Antibody substitutions at the surface of a carrier domain

The target is a carrier domain-containing protein from the Microgenomates group, possibly just one domain of it: MDRQDILKTIQTVCSETIGIDPKEITPHADLRDDLGLSLPDIANILTNLQAPLHLVIPKEQVKSLLVDMVTVEDIITFVEDELVMS

The starting binder is an antibody Fv, with heavy (HC) and light (LC) chains: VH: EVKLVESGGGLVKPGGSLKLSCAASGFIFNKIPMSWVRQTPEKRLEWVATILSNGNIVYSLDSVKGRFTFFRDNARNTLYLQMSSLRSEDTAMYFCSRGEHSQPFAYWGQGTLVTVSS VL: DVLMTQTPLSLPVGLGDQASISCRSSQSLVRSKGRSSLEWYLQKPGQSPKLLIYKGSERASGVPDRFSGSGSGTDFTLKISRVEAEDLGVYYCFQDLYEPFTFGGGTKLEIK

Here is the predicted structure of the unmutated complex.
């Protein structure tokens, strides 16, 4: 699964969860400033990415992951790192 | 079309327990984080908790941790709040709410009243 | 905790007047140089709160354009250009940038 496939999955999950226009979801987009996502919104998106991306994110790690997640690119990089480790 | 209906409020003594429910309809419940917000008799609004779509991750006030358990039944489209060790400061109208499109509390129920008094 | 201070606590107005409500946060609500994590809610008598403004300045669906939000950092303002009877109630600001998420104490808009 390449970066474009990961980005499309993020766009789908964001649209389904919060109703954000997929066109606004670019790698450079700031999760809080550009997309208006709250911390629980971001956590919920990470949770909903698990099934379509075949990821397991331990629930106790979700809050700590948010500390480093500023942009959509940060989510993409996290997913890439997880898929390499699988 | 979105509809949220809280129930289960009542009068309870300090130290008591109470279980609140929020019945949801008009949207895909199992994809959406849900929140509890309360309004005190002084009309202050307090965010209480946000429960993620899978129910496993909960953000909440420290003052309710260990006393309130937040959960959801996605098959029944219902949000729950189990309260225990209730205190007088927990007296409030309890609302459930959901967000939409970067709007944290876009939809609210009518609320259910919890009164904690001797 | 982020303290949200609203002024005034009560704002008597005449119908058709301009109204201005202030919200001040104890910490900046801007994470980068973009929009603020600040919302405004109106609770009319006997009703649940309803969202008016999100991201500091964006009107929620169905909210009339006489409502406008402005400000940045720690200082925010909600303006109503021409107050109508349906605008009466209590206005709350809210931040969701820092846990615990917190509301302001409210501003009651009422007829003088």
């Amino acid at each position: 699964m390449d970066r474009q496939d990961i980005l499309k999955t993020i766009q789908t999950v964001c649209s389904e969860t919060i109703g954000i226009d997929p066109k606004e979801i670019t790698p450079h987009a700031d999760l809080r400033d550009d997309l208006g996502l709250s911390l629980p919104d971001i956590a919920n998106i990470l949770t909903n990415l698990q099934a379509p991306l075949h990821l397991v994110i331990p629930k106790e790690q979700v809050k700590s992951l948010l500390v480093d997640m500023v942009t959509v690119e940060d989510i993409i990089t996290f997913v890439e790192d997880e898929l390499v480790m699988s | 079309e979105v509809k949220l209906v809280e129930s289960g409020g009542g009068l309870v003594k300090p130290g008591g327990s109470l279980k609140l429910s929020c019945a949801a309809s008009g949207f895909i419940f199992n994809k959406i984080p849900m929140s509890w917000v309360r309004q005190t008799p002084e009309k202050r609004l307090e965010w209480v908790a946000t429960i993620l779509s899978n129910g496993n991750i909960v953000y909440s006030l420290d003052s309710v941790k260990g006393r309130f358990t937040f959960f959801r039944d996605n098959a029944r489209n219902t949000l729950y709040l189990q309260m225990s060790s209730l205190r007088s400061e927990d007296t409030a109208m309890y609302f459930c709410s959901r967000g939409e499109h970067s709007q944290p509390f876009a939809y609210w129920g009518q609320g259910t009243l919890v009164t904690v008094s001797s | 905790d982020v303290l949200m201070t609203q002024t005034p606590l009560s704002l008597p107005v005449g119908l058709g007047d301009q109204a201005s409500i202030s919200c001040r946060s104890s910490q900046s609500l801007v994470r980068s140089k973009g929009r603020s994590s600040l919302e405004w809610y109106l609770q009319k008598p006997g009703q649940s709160p309803k969202l008016l403004i999100y991201k500091g300045s964006e009107r929620a669906s169905g909210v009339p354009d006489r409502f406008s939000g402005s400000g940045s950092g720690t200082d925010f303002t909600l303006k109503i250009s021409r107050v109508e009877a349906e605008d009466l109630g209590v206005y709350y600001c809210f931040q969701d940038l820092y846990e615990p998420f917190t509301f302001g104490g409210g501003t009651k808009l009422e007829i003088k």

Numbering is sequential along each chain. Binder residues are marked HC or LC, and all others belong to the target.

The site spans helices and their connecting loops. At the start, the HC covers a mostly uncharged stretch of the target from Pro40 to Asn48 and reaches Glu16, Thr17, Ile20 and Gly36. The LC meets target Arg32 and Asp33, and both chains touch Pro40 and Lys63.

Every structure and outcome here comes from computation, with no affinity measured. Each step alters the parent, meaning the best design so far, and is compared with it.

Step 1. HC S53G/LC D96N changes two polar residues. HC Ser53 hydrogen bonds to target Asn44 and Asn48 through its side chain and to Asn44 through its backbone, while the backbone of LC Asp96 bonds to target Arg32. Predicted binding is essentially unchanged, and the parent stays. Both backbone bonds survive, but the serine's side-chain bonds go. LC Leu97 gains a backbone bond to Arg32, and LC Glu99 loses its salt bridge with target Lys63. The serine hydroxyl and aspartate charge may be dispensable, or gains and losses may cancel.

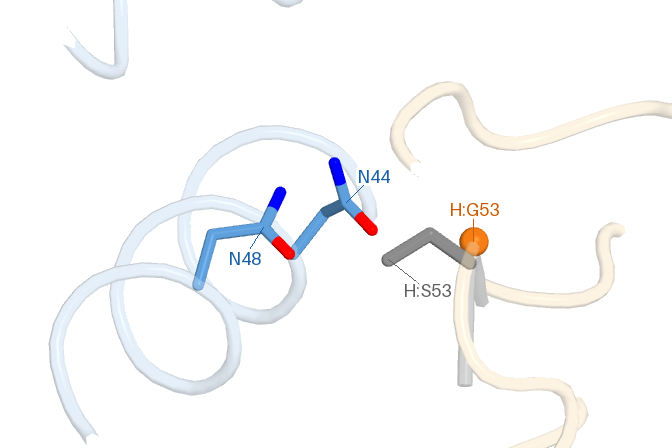
HC S53G near target Asn44 and Asn48, with the old side chain in gray, the new in orange and target residues in blue. These views use one predicted model apiece and draw its polar contacts as dashes; the text goes by what most predictions agree on, which may be fewer bonds.

Step 2. In HC P33D/L52V, the proline being replaced rests against target Asn44, and the leucine covers Pro40, Ala43 and Asn44. The model finds this variant far less likely to bind, so it is dropped. No reliable pose emerges. Aspartate may bring an unwelcome charge near target Asp41, and valine may be too short to cover the helix, but the effects cannot be separated.

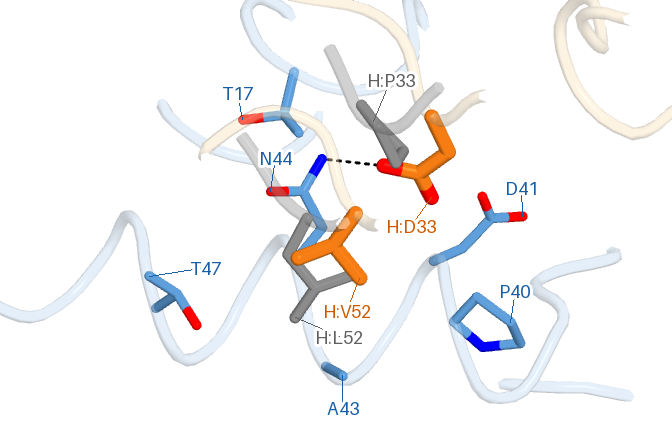
HC P33D/L52V with target Thr17, Pro40, Asp41, Ala43, Asn44 and Thr47.

Step 3. HC Y59I/LC R31I places isoleucine in both chains. HC Tyr59 lies against target Pro40, Ala43 and Lys63, and LC Arg31 touches target Arg32 despite their like charges. The pair is predicted to destabilize the complex severely and is set aside. The model cannot place the variant with confidence. LC Arg31 also has acidic target neighbors, Asp30 and Asp33, so removing its charge may cost more than it saves. The branched isoleucine could also fit poorly at HC 59.

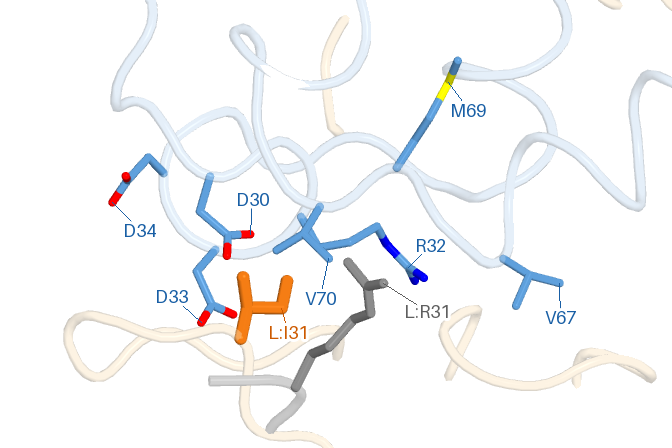
LC R31I, overlaid on the parent's pose, with target Asp30, Arg32, Asp33, Asp34, Val67, Met69 and Val70.

Step 4. HC S53N is a single substitution of the serine that bonds to target Asn44 and Asn48. It is predicted to impair binding sharply, and serine stays. There is no dependable structure to inspect. Since glycine is tolerated in step 1, size is a likelier problem than the missing hydroxyl: asparagine can form hydrogen bonds, but may lack room so close to the helix.

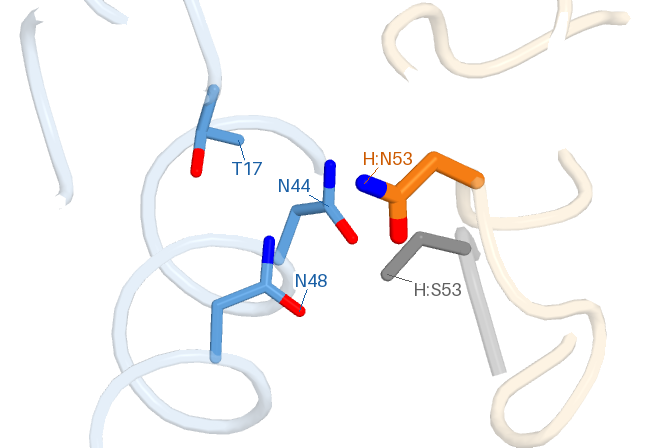
HC S53N with target Thr17, Asn44 and Asn48.

Step 5. LC D96V replaces the aspartate whose backbone bonds to target Arg32. By the model, binding becomes much less likely, and the parent is retained. The pose is again uncertain. Asparagine is tolerated here in step 1, so lost charge alone seems an incomplete explanation. A nonpolar side chain that branches near the backbone may disturb the loop or sit badly beside the arginine.

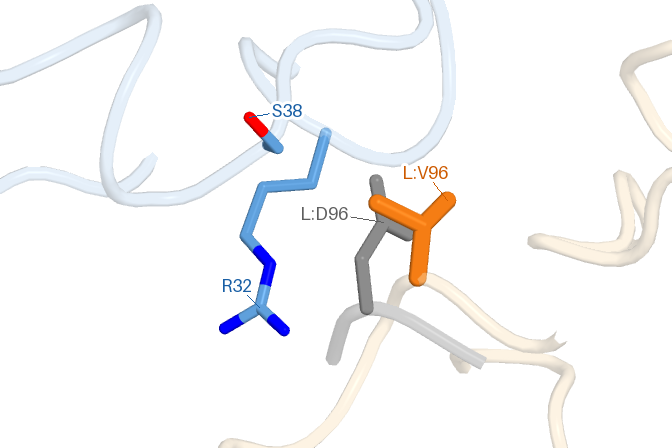
LC D96V with target Arg32 and Ser38.

Step 6. HC P33N/LC S32L alters the proline against target Asn44 and a serine that bonds to target Asp33 through both backbone and side chain. The complex is predicted to be greatly destabilized, so neither substitution is kept. No trustworthy pose results. Leucine cannot replace the serine's hydroxyl bond, and asparagine lacks proline's rigidity. Both variants without HC Pro33 fare badly, but each has a second substitution that could be responsible.

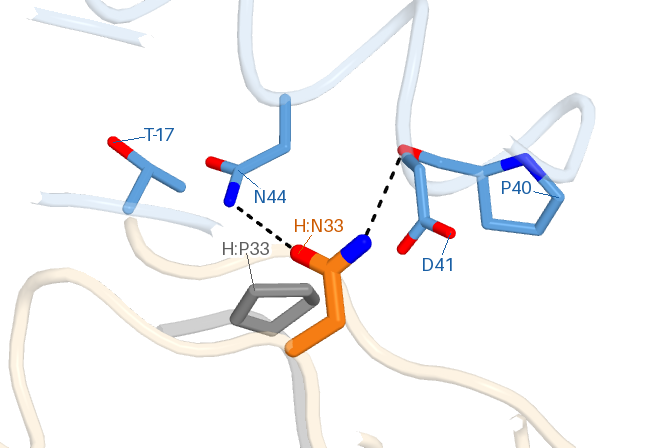
HC P33N with target Thr17, Pro40, Asp41 and Asn44.

Step 7. HC K31L replaces a lysine that forms a salt bridge with target Glu16 and a backbone bond to Asn44. This substitution is predicted to improve binding, and the variant becomes the parent. Leucine lies against Glu16, keeps the bond to Asn44 and adds a backbone bond to target Asn48. Exposed salt bridges often contribute little because water competes for both charges. Leucine may offer steadier contact and let the loop settle closer to the helix.

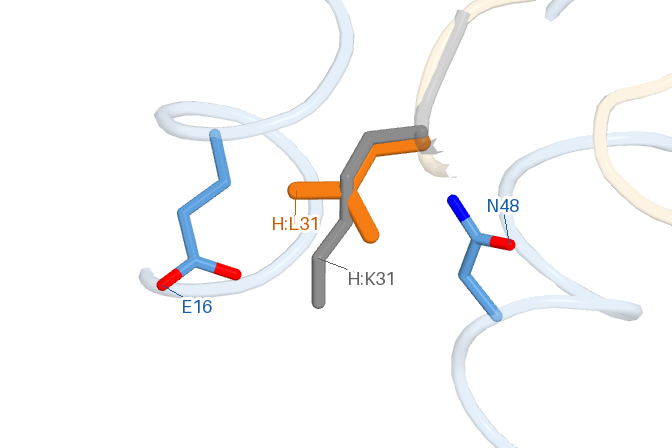
HC K31L with target Glu16 and Asn48.

Step 8. HC T50R/Y59M changes two residues that touch target Pro40, with the tyrosine also reaching Ala43 and Lys63. The variant is far less likely to bind, by the model, and is discarded. It has no well-defined pose. A long, charged arginine could be hard to accommodate where a small threonine meets the proline ring, although this step alone cannot assign the loss to either substitution.

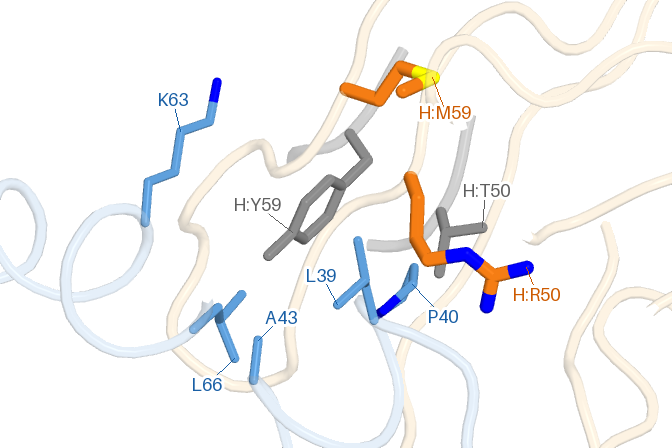
HC T50R/Y59M with target Leu39, Pro40, Ala43, Lys63 and Leu66.

Step 9. HC L52N/H101S introduces two smaller polar residues. HC Leu52 covers target Pro40, Ala43 and Asn44, while HC His101 touches Ile20 and bonds backbone to backbone with Ile18. The pair is predicted to impair binding, leaving the parent in place. Asparagine bonds to target Thr47 but gives up the leucine's contacts, and serine keeps the Ile18 bond but no longer reaches Ile20. Contact with target Lys59 passes from HC Ile57 to HC Asn56. The new hydrogen bond probably cannot repay the lost nonpolar contact.

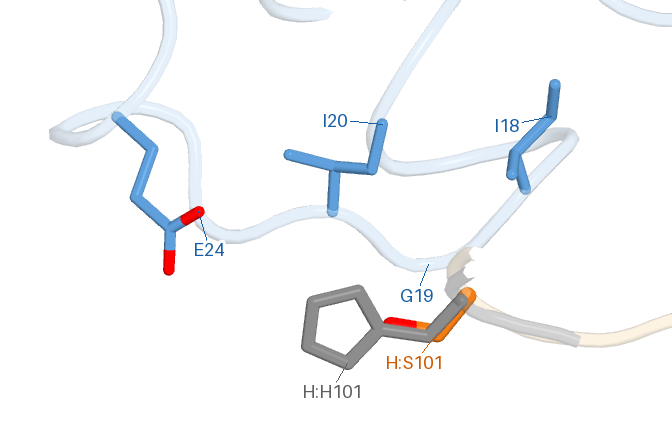
HC H101S with target Ile18, Gly19, Ile20 and Glu24.

Step 10. HC I57P/S102A replaces an isoleucine touching target Lys59 and Val62 and a serine touching Gly36. The model rates binding as less likely, so the parent stands. Proline keeps only the Val62 contact. Alanine stays against Gly36 and adds a backbone bond to it, but HC His101 loses touch with target Ile20. Reduced nonpolar contact in both loops may outweigh that bond.

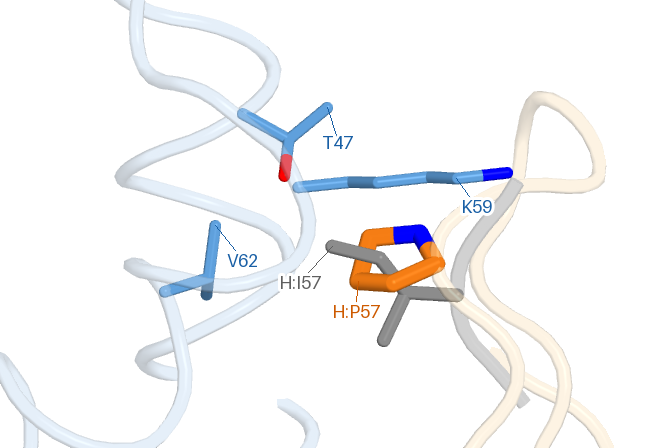
HC I57P with target Thr47, Lys59 and Val62.

Step 11. HC Y59M/LC S37D changes the tyrosine against target Pro40, Ala43 and Lys63, along with a serine that has no lasting target contact in this parent. The pair is predicted to stabilize the complex greatly, and both substitutions enter the new parent. Methionine touches only Pro40, while aspartate forms a salt bridge with target Arg32. HC His101 gains contact with target Gly36, though several contacts fade, including HC Leu31 with Asn48 and HC Ile32 with Thr17. The new charge pair could help, as could a slimmer side chain that lets the antibody reseat. The result also casts suspicion on HC Arg50 in step 8.

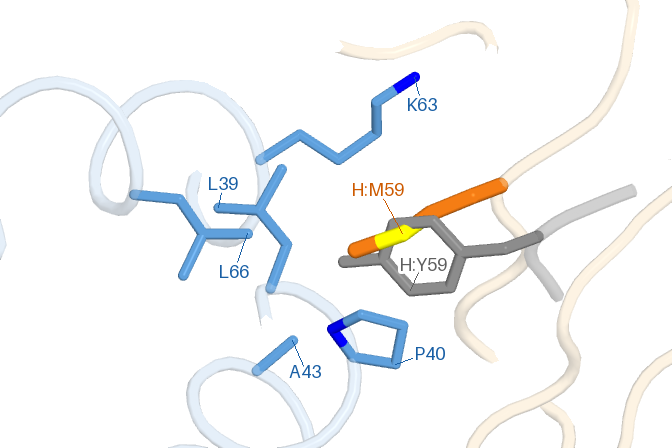
HC Y59M with target Leu39, Pro40, Ala43, Lys63 and Leu66.

Step 12. HC M59Y restores tyrosine in place of the methionine touching target Pro40, with LC Asp37 retained. Predicted binding is strongly impaired, so methionine stays. Tyrosine regains Ala43 and Lys63, and the HC contacts with target Asn48 and Thr17 return. However, HC His101 leaves target Gly36, and LC Ser32 loses its backbone bond to target Asp33. This single reversal shows that methionine matters in this parent even though it touches less of the target. Its flexibility may permit a better overall fit than the rigid ring does.

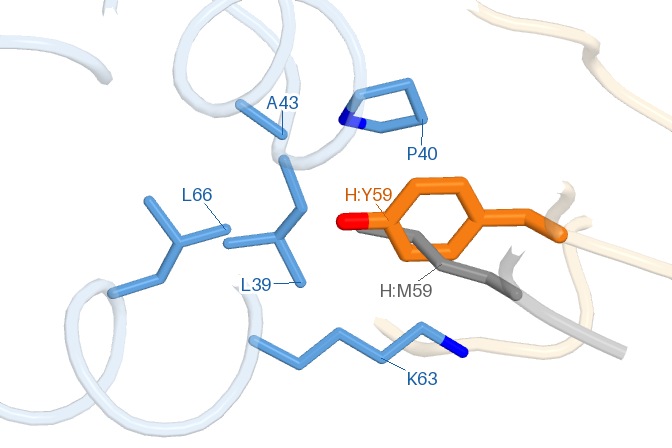
HC M59Y with target Leu39, Pro40, Ala43, Lys63 and Leu66.

Step 13. HC H101R/LC D37N changes the charge of both chains. HC His101 now touches target Ile18, Ile20, Leu35 and Gly36 and bonds to the Leu35 backbone, while LC Asp37 pairs with target Arg32. The variant is more likely to bind, by the model, and takes over as parent. Arginine keeps the histidine's contacts and adds a salt bridge with target Glu24 and a bond to the Asp34 backbone. Asparagine lies against Arg32 and hydrogen bonds to it, while LC Lys33 loses a backbone bond to target Asp33. Arginine plausibly helps by crossing nonpolar surface to reach an acidic rim, but neither substitution is tested alone.

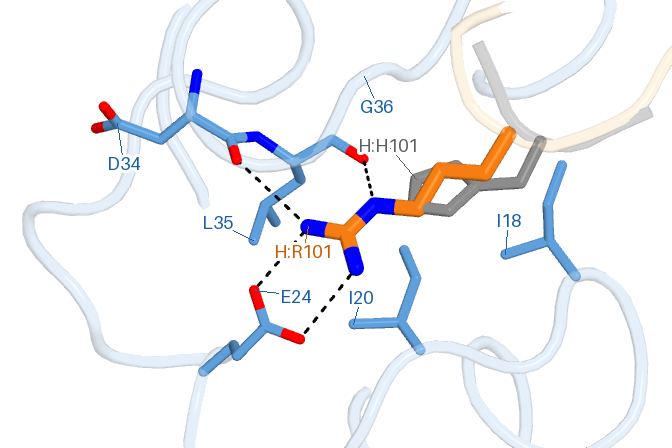
HC H101R with target Ile18, Ile20, Glu24, Asp34, Leu35 and Gly36.

Step 14. HC R101P/LC E99L replaces that arginine, which reaches from target Ile18 and Leu35 to Glu24, and a glutamate paired with target Lys63. The change is predicted to destabilize the complex and is not kept. Proline touches only target Gly36, and leucine moves to target Leu39. The HC gains contacts with target Pro40 and Lys59 but loses others with Leu39, Thr47 and Asn48. Losing both salt bridges and the arginine's broad coverage is the likely cost.

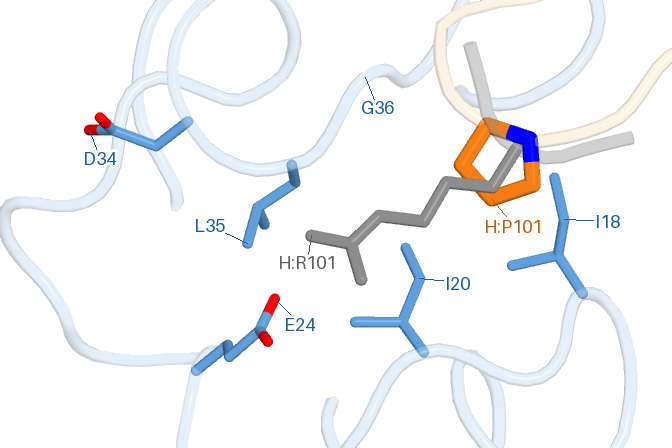
HC R101P with target Ile18, Ile20, Glu24, Asp34, Leu35 and Gly36.

Step 15. HC M59Y/S102Q enlarges the methionine, now touching target Leu39 and Pro40, and the serine that bonds backbone to backbone with Gly36. The model makes binding far less likely, and the parent remains. Tyrosine touches Pro40 and Lys63 but not Leu39, and glutamine meets Gly36 without the backbone bond. As in step 12, contacts with target Thr17 and Asn48 return while HC 101 leaves Gly36. LC Asn37 also loses its bond to target Arg32. The repeated pattern implicates tyrosine, though glutamine may contribute.

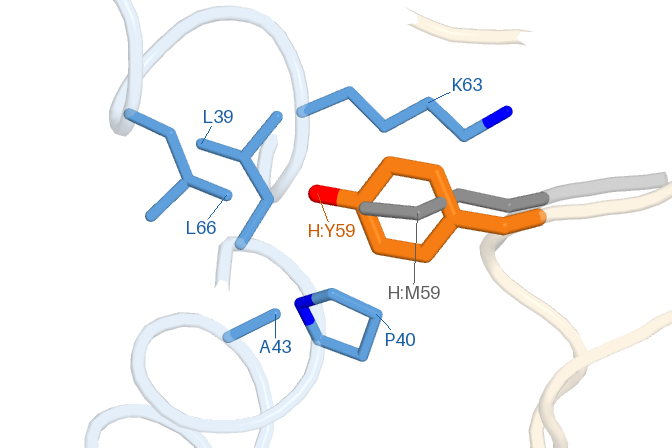
HC M59Y with target Leu39, Pro40, Ala43, Lys63 and Leu66.

The best design comes from step 13 and carries HC K31L/Y59M/H101R and LC S37N. It has a confidently modelled interface and is predicted to bind far better than the start.

Its sequence is: VH: EVKLVESGGGLVKPGGSLKLSCAASGFIFNLIPMSWVRQTPEKRLEWVATILSNGNIVMSLDSVKGRFTFFRDNARNTLYLQMSSLRSEDTAMYFCSRGERSQPFAYWGQGTLVTVSS VL: DVLMTQTPLSLPVGLGDQASISCRSSQSLVRSKGRSNLEWYLQKPGQSPKLLIYKGSERASGVPDRFSGSGSGTDFTLKISRVEAEDLGVYYCFQDLYEPFTFGGGTKLEIK

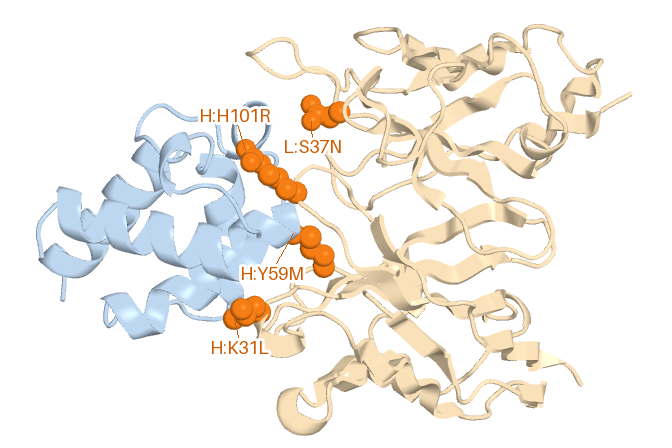
The whole final complex, with the target in pale blue, the binder in pale orange and side chains that differ from the start as orange spheres.

Against this target, the predictions favor compact or flexible, uncharged side chains over the central helix. The clearest preferences are methionine over tyrosine at HC 59, against target Leu39 and Pro40, and leucine over lysine at HC 31, whose backbone bonds to Asn44. HC 53 appears to need a small residue. HC Pro33, Thr50 and Leu52 complete this surface and seem worth keeping, although they are changed only in pairs.

Around that center, the predictions favor polar partners, mostly on evidence from paired substitutions. Arginine at HC 101 spans target Ile18, Ile20 and Leu35 to reach Glu24, while HC Ser102 bonds to the Gly36 backbone. Asparagine or aspartate at LC 37 and LC 96 suits target Arg32. LC Arg31 and Lys33 meet the acidic patch of target Asp30, Asp33 and Asp34, and LC Glu99 pairs with Lys63.

The predictions disfavor asparagine at HC 53, valine at LC 96 and tyrosine at HC 59. Less certainly, they warn against adding charge beside target Pro40 or shortening the side chain at HC 52 or HC 101.